# Shaping a nanobody interface against an agglutinin C-terminal domain-containing protein

The target, an agglutinin C-terminal domain-containing protein or possibly one domain of it, has this sequence: MNHLNFFINNFIKKDKKQRYHFLINGKWPKFANNIKHLDKHLNHHCVRIDNNAFEKFTQIIKHYTIKSGYYYDAYTNGMEISTHCLNNIHNDSLLICPDNNIAFYFHHDNWIWFCQIKP

The starting binder is this nanobody: EVQLVESGGGLVQPGGSLRLSCAASGFTRRNVGIGWFRQAPGQEREFVALISLILGEADYSDSARGRFTISRDNAKNTVYLQMNSLKPEDTGVYFCAASALMNSRRAEDYDYWGQGTQVTVSS

Backbone model:
């Protein structure tokens, strides 16, 4: 399953989608090196959460009863992780929850971008 | 079923204030955003303010920021829009709307709408 296609199709600006599809079809470092720039390319479905961002992230997880997601960072290409074990989320990473129509982008400035579409 | 009822509109002089109320009922866990939109005659609906029901956080249009405050009273299931320093360009029908999205400024993302309340700012 390629959950990065779900992320790009729903949450990346229209004029940037072709570029990101190209990146995910290449070797992993090509996409991974671009995760740190995603905040400039997210569309209107995505909002930045700051000021206690991790606490707010956990409130969203709880509200939607999200059990797991697919994790991406510089060294990880789509490992499914449980929301009970969120201690190893690194900066410049994605957690994609396609069953919930949700994704999170963890930015190096300690922002969390919350991305959501309607079911 | 989700129902939204606005009140508090009226006629006010420039520089005055009004407080709009939106009484909400029938919400489920899928209804997580409440927004205020306004519409002047011959114009499209314009985003004014929103509040996330999950996080309790507000967002504002550029024209509303600094003058308007959105808030909610969880005990009464009511969302308020406090409008200060009103200008003639704030005139229009103000609608409360509900969405399955937490933070959308786009009217097309709102699934339920109230009937609207008229705000007129005139000398």

The site spans helical target residues (Lys56, Gln59, Ile60, His63, Tyr64), strand residues (Val47, Ile49, Phe114, Gln116, Ile117) and loop residues (His44, His45, Thr65, Lys118, Pro119). Numbering is sequential along each chain and follows no antibody scheme. All structures and binding outcomes here are computational estimates, and none has been measured. Each trial makes its replacements in the current lead, the best binder so far.

## The helical face and the CDR loops

Trial 1 combines Arg29→Leu, Arg30→Leu, Glu57→Arg and Ala100→Leu, and ranks far lower than the starting design. In CDR1, Arg29 packs and hydrogen-bonds with target His63, while Glu57 in CDR2 forms a salt bridge with target Lys56. Binder Arg30 and Ala100 contribute little contact. The variant cannot be placed reliably, but a positive charge facing that lysine is a plausible liability.

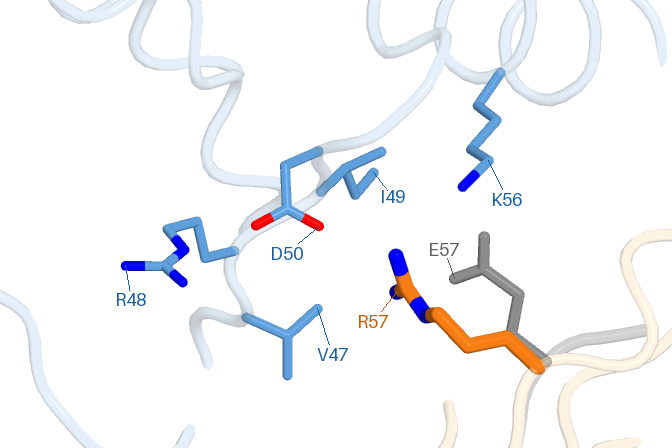
Glu57→Arg is overlaid on the earlier pose near target Ile49, Asp50 and Lys56, with the old side chain gray, the new one orange and target residues blue. Dashes in these pictures mark polar contacts in a single prediction; the description keeps to bonds found in a majority of the models.

With Ile54→Leu and Glu57→Asp, trial 2 comes out far behind in the prediction. Ile54 of CDR2 originally rests against target His63 and Tyr64, and the new contacts are uncertain. Both replacements preserve chemical character, which suggests that geometry matters: leucine branches differently, and the shorter aspartate may not reach target Lys56.

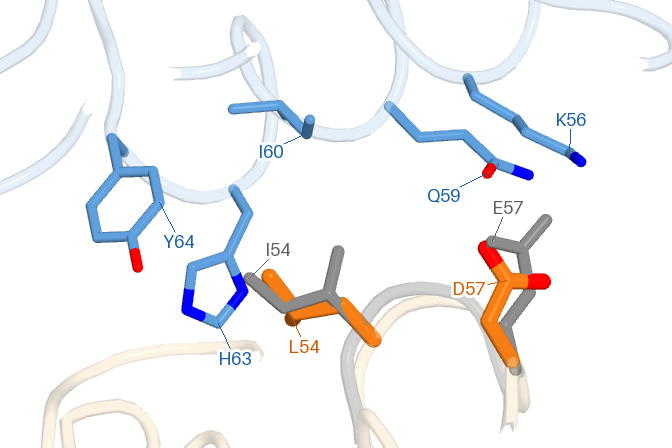
Ile54→Leu and Glu57→Asp are overlaid on the earlier pose beside target Lys56, His63 and Tyr64.

Trial 3 introduces Arg29→Thr, Ile54→Leu, Glu57→Trp and Asn103→Ile, and ranks lower. It alters two partners of target His63, removes the charge paired with target Lys56 and changes the CDR3 residue lying on target Val47. Without a dependable pose, the loss cannot be apportioned.

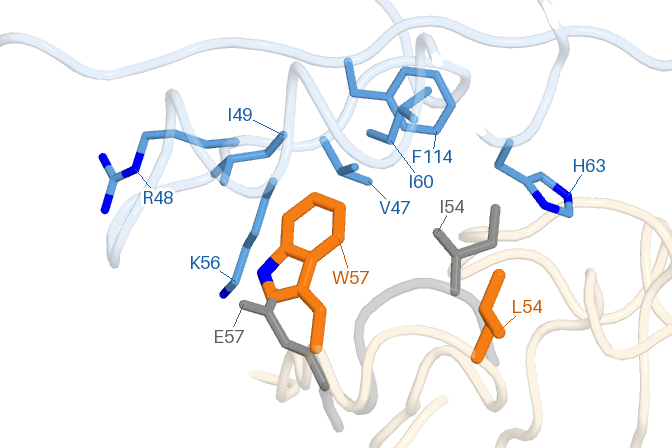
Glu57→Trp and Ile54→Leu appear with target Ile49, Lys56, Ile60 and His63.

Ile54→Arg, Leu55→Asn and Asp109→Gln leave trial 4 far behind. In the current lead, Leu55 covers target Lys56, Gln59 and Ile60, extending the hydrophobic contact of binder Ile54, whereas Asp109 in CDR3 only grazes target Lys118. No clear binding mode emerges, perhaps because polar side chains pack poorly on this helical surface.

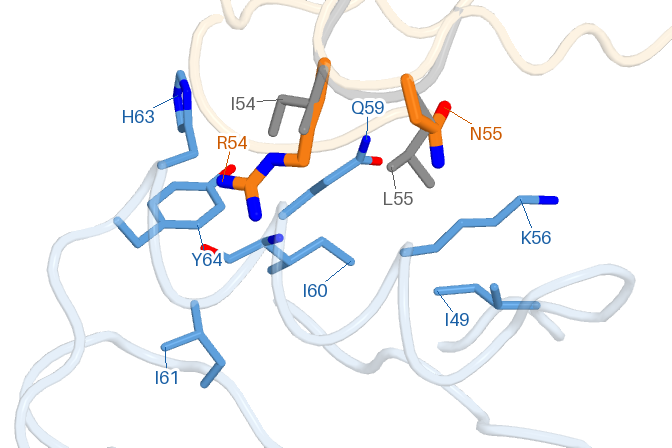
Ile54→Arg and Leu55→Asn are superimposed on the earlier pose near target Gln59, Ile60 and His63.

## The strand surface and the His63 contact

Trial 5, carrying Arg29→Asp, Leu101→Met, Met102→Leu and Glu108→Asp, ranks lower. In the starting CDR3, Leu101 lies along target Gln116, Ile117 and Lys118, while Met102 packs against target Phe114 and makes a backbone hydrogen bond to Gln116. Binder Glu108 is peripheral. The variant's placement is uncertain, and either reshaped packing or the charge reversal beside target His63 could be responsible.

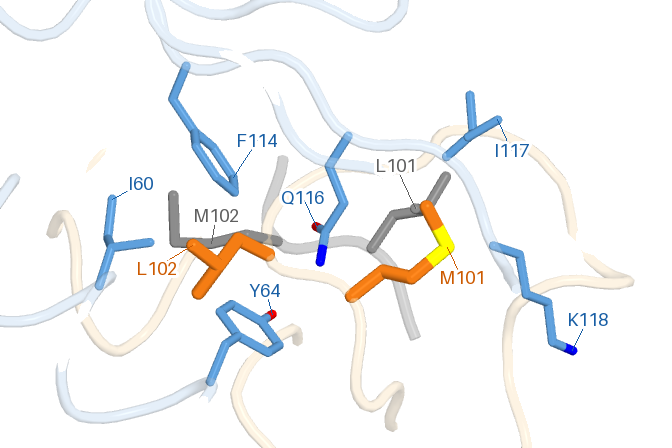
Met102→Leu and Leu101→Met are shown with target Phe114, Gln116, Ile117 and Lys118.

In trial 6, Arg29→Asn, Ile54→Tyr and Asp109→Ala rank far lower. Two binder residues touching target His63 change together, one shrinking and the other growing. Tyrosine may crowd the helix, although no trustworthy pose is available to support this.

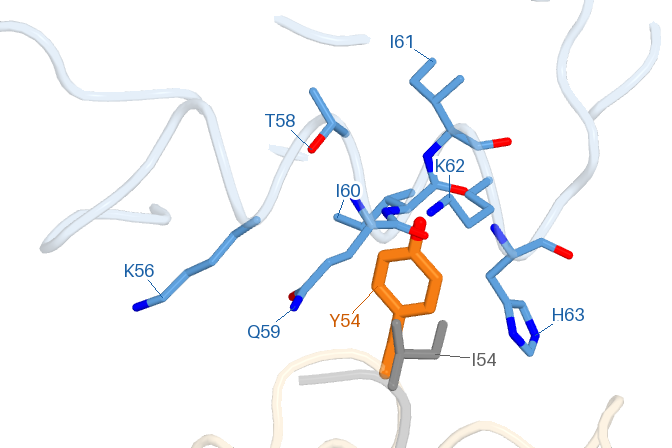
Ile54→Tyr is laid onto the earlier pose beside target Gln59, Ile60 and His63.

Trial 7 pairs Arg30→Val with Leu101→Glu and comes out far behind. Binder Arg30 has no stable target contact, so suspicion falls on the loss of leucine's packing along the strand. Nearby target Lys118 might seem to invite an acid, but the variant finds no convincing orientation.

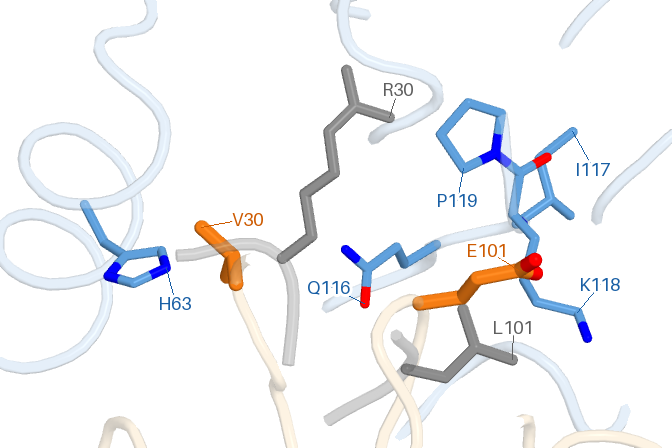
Leu101→Glu and Arg30→Val are overlaid on the earlier pose with target His63, Gln116 and Lys118.

Arg29→Thr, Arg30→Val, Leu55→Trp and Arg106→Ser make up trial 8, which ranks far lower. Arg106 in CDR3 originally packs and hydrogen-bonds with target His44. Serine may be too short for that role and tryptophan too bulky for the helix, though the new contacts remain unresolved.

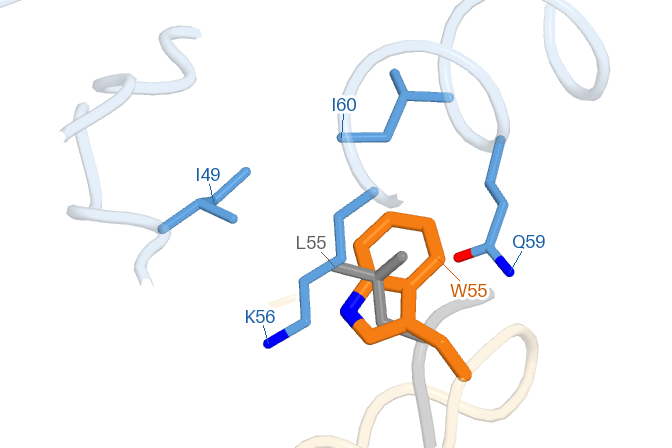
Leu55→Trp is superimposed on the earlier pose among target Ile49, Lys56, Gln59 and Ile60.

Trial 9 pairs Arg29→Lys with Leu101→Lys and ranks higher, so both enter the current lead. Binder Lys29 preserves arginine's packing and hydrogen bonds with target His63 and adds a hydrogen bond to target Thr65. Binder Lys101 gives up packing against target Gln116 and Ile117, but still touches Lys118 and hydrogen-bonds to His45. Lysine's long aliphatic stem and polar tip may serve both sites, although neither replacement is tested alone.

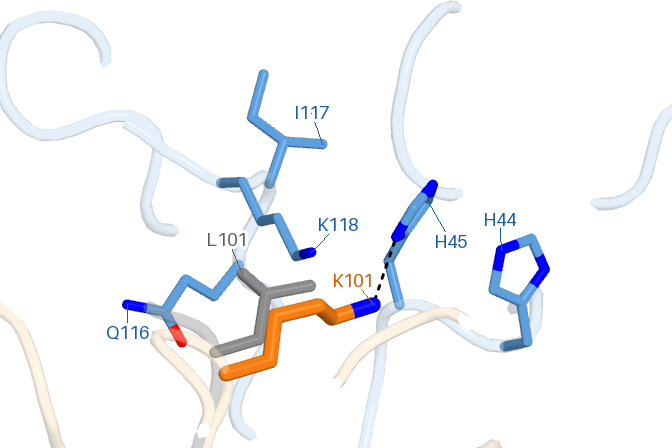
Leu101→Lys is shown with target His45, Gln116, Ile117 and Lys118.

## The hydrophobic patches and their rims

Val32→Thr, Ser52→Asn, Lys101→Leu and Asn103→Phe put trial 10 ahead in the prediction, and all are carried forward. Binder Phe103 reaches both Val47 and Phe114 of the target, where asparagine met only Val47, so its ring plausibly covers this nonpolar patch better. Restored Leu101 trades the bond to target His45 for its former strand packing, and binder Met102 gains contact with target Tyr64. Thr32 in CDR1 keeps valine's contact with target His63, while position 52 in CDR2 still has no steady partner.

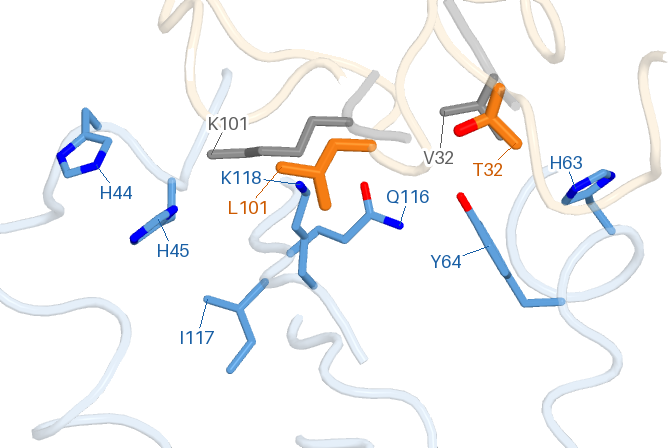
Lys101→Leu and Val32→Thr appear with target His45, His63, Tyr64, Gln116 and Ile117.

Trial 11 introduces Ile34→Val, Leu55→Phe and Ala100→Glu, ranks higher and becomes the current lead. Binder Phe55 packs against target Lys56 and Ile60, while contact with Gln59 passes to binder Ile54. Binder Glu57 stops packing against target Lys56 but retains the salt bridge. Val34 in CDR1 makes no steady contact, and Glu100 in CDR3 only brushes the target. A better CDR2 fit is a reasonable inference, though the contacts do not clearly explain the gain.

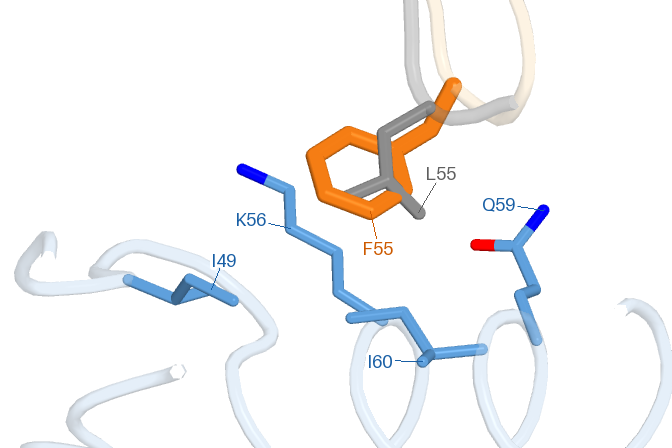
Leu55→Phe is shown among target Ile49, Lys56, Gln59 and Ile60.

With Lys29→Arg, Thr32→Val, Glu100→Asp and Phe103→Asn, trial 12 comes out far behind. In the current lead, Thr32 now also packs and hydrogen-bonds with target Tyr64; valine, which lacks the hydroxyl, loses both interactions. Binder Arg29 keeps its hydrogen bonds to target His63 without the packing, Asn103 no longer reaches target Phe114, and Asp100 remains marginal. Binder Ile54 also loses target Gln59, and Met102 its backbone bond to target Gln116, suggesting a general loosening.

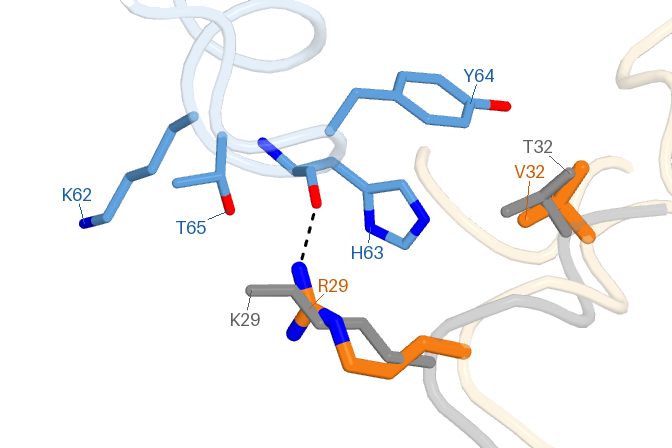
Lys29→Arg and Thr32→Val appear beside target His63, Tyr64 and Thr65.

Trial 13 tests Phe55→Tyr, Leu101→Ile and Arg106→Tyr and ranks about level, leaving the current lead in place. Binder Tyr55 adds contact with target Gln59, Ile101 keeps leucine's partners, and Tyr106 packs against target His44 instead of hydrogen-bonding to it. Binder Glu100 gains a backbone hydrogen bond to target Gln116. These side chains appear tolerated together, but added contacts need not improve predicted binding.

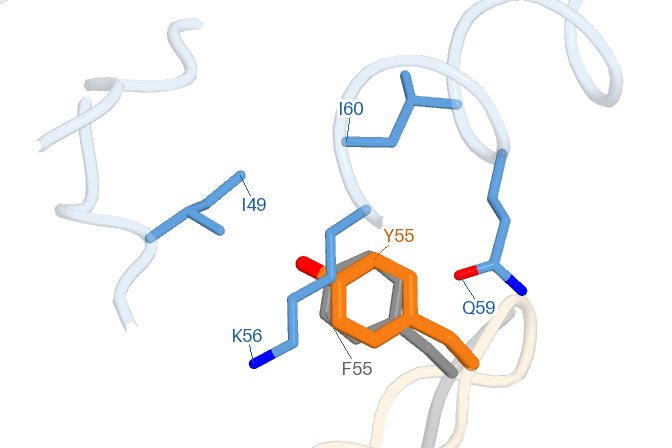
Phe55→Tyr is drawn with target Ile49, Lys56, Gln59 and Ile60.

Phe103→Asp and Arg106→Glu rank far lower in trial 14. Binder Asp103 retains target Val47 but loses Phe114, and Glu106 scarcely reaches target His44, forfeiting the hydrogen bond. Farther away, binder Thr32 loses its bond to target Tyr64, and Ile54 its contact with target Gln59. Placing a carboxylate on a nonpolar patch is probably costly, though both replacements may contribute.

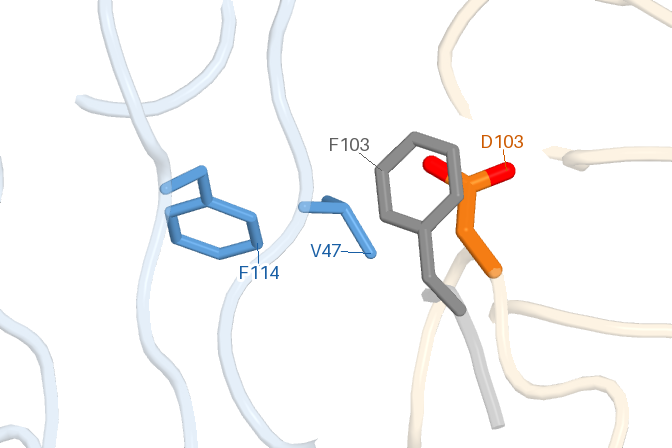
Phe103→Asp is shown against target Val47 and Phe114.

Trial 15 combines Phe55→Arg, Leu101→Tyr and Phe103→Ile and comes out far behind. Binder residues packing on both helix and strands change at once, and the variant has no reliable placement. Arginine may repel target Lys56, while isoleucine may fail to span target Val47 and Phe114.

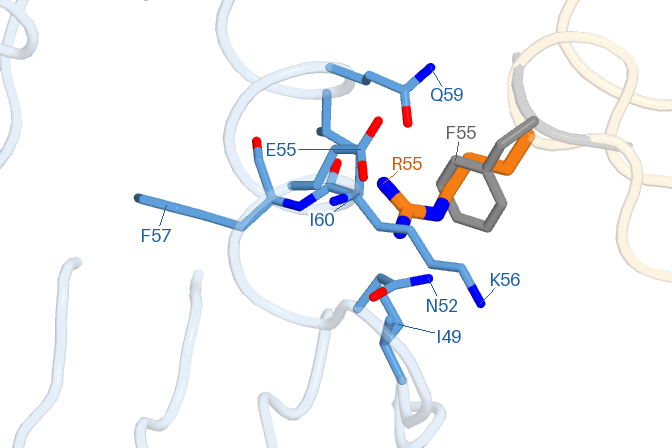
Phe55→Arg is overlaid on the earlier pose near target Lys56, Gln59 and Ile60.

## The interface as a whole

The best design is that of trial 11, which ranks far higher than the start and has a moderately confident predicted interface. It carries Arg29→Lys, Val32→Thr, Ile34→Val, Ser52→Asn, Leu55→Phe, Ala100→Glu and Asn103→Phe.

Its sequence is: EVQLVESGGGLVQPGGSLRLSCAASGFTKRNTGVGWFRQAPGQEREFVALINLIFGEADYSDSARGRFTISRDNAKNTVYLQMNSLKPEDTGVYFCAASELMFSRRAEDYDYWGQGTQVTVSS

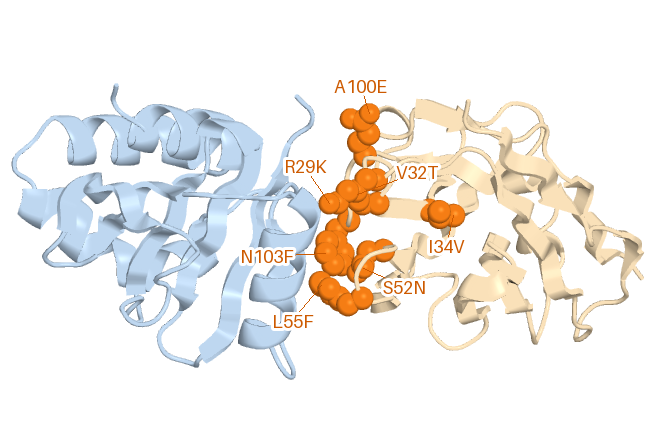
The final complex shows the target in pale blue and the binder in pale orange, with side chains that differ from the start as orange spheres.

Every trial changes several residues, so individual preferences remain inferences. On the helical face, the predictions favor binder Lys29 and Thr32 for packing and hydrogen bonding at target His63 and Tyr64. In CDR2 they favor branched, hydrophobic Ile54, a single aromatic ring at 55 over target Ile60, and Glu57 opposite target Lys56.

Across the strands, they favor leucine or isoleucine at binder position 101, although lysine also appears in an improved design, with Met102 and Phe103 together covering target Ile60, Phe114 and Val47. At the rim, binder Arg106 hydrogen-bonds to target His44, and binder Asp109 and Asp111 engage target Lys118 through a backbone hydrogen bond and a salt bridge, respectively.

The predictions disfavor designs that shorten binder residue 29, replace Ile54 or Glu57 even conservatively, put asparagine, arginine or tryptophan at 55, or introduce acids at 101, 103 or 106.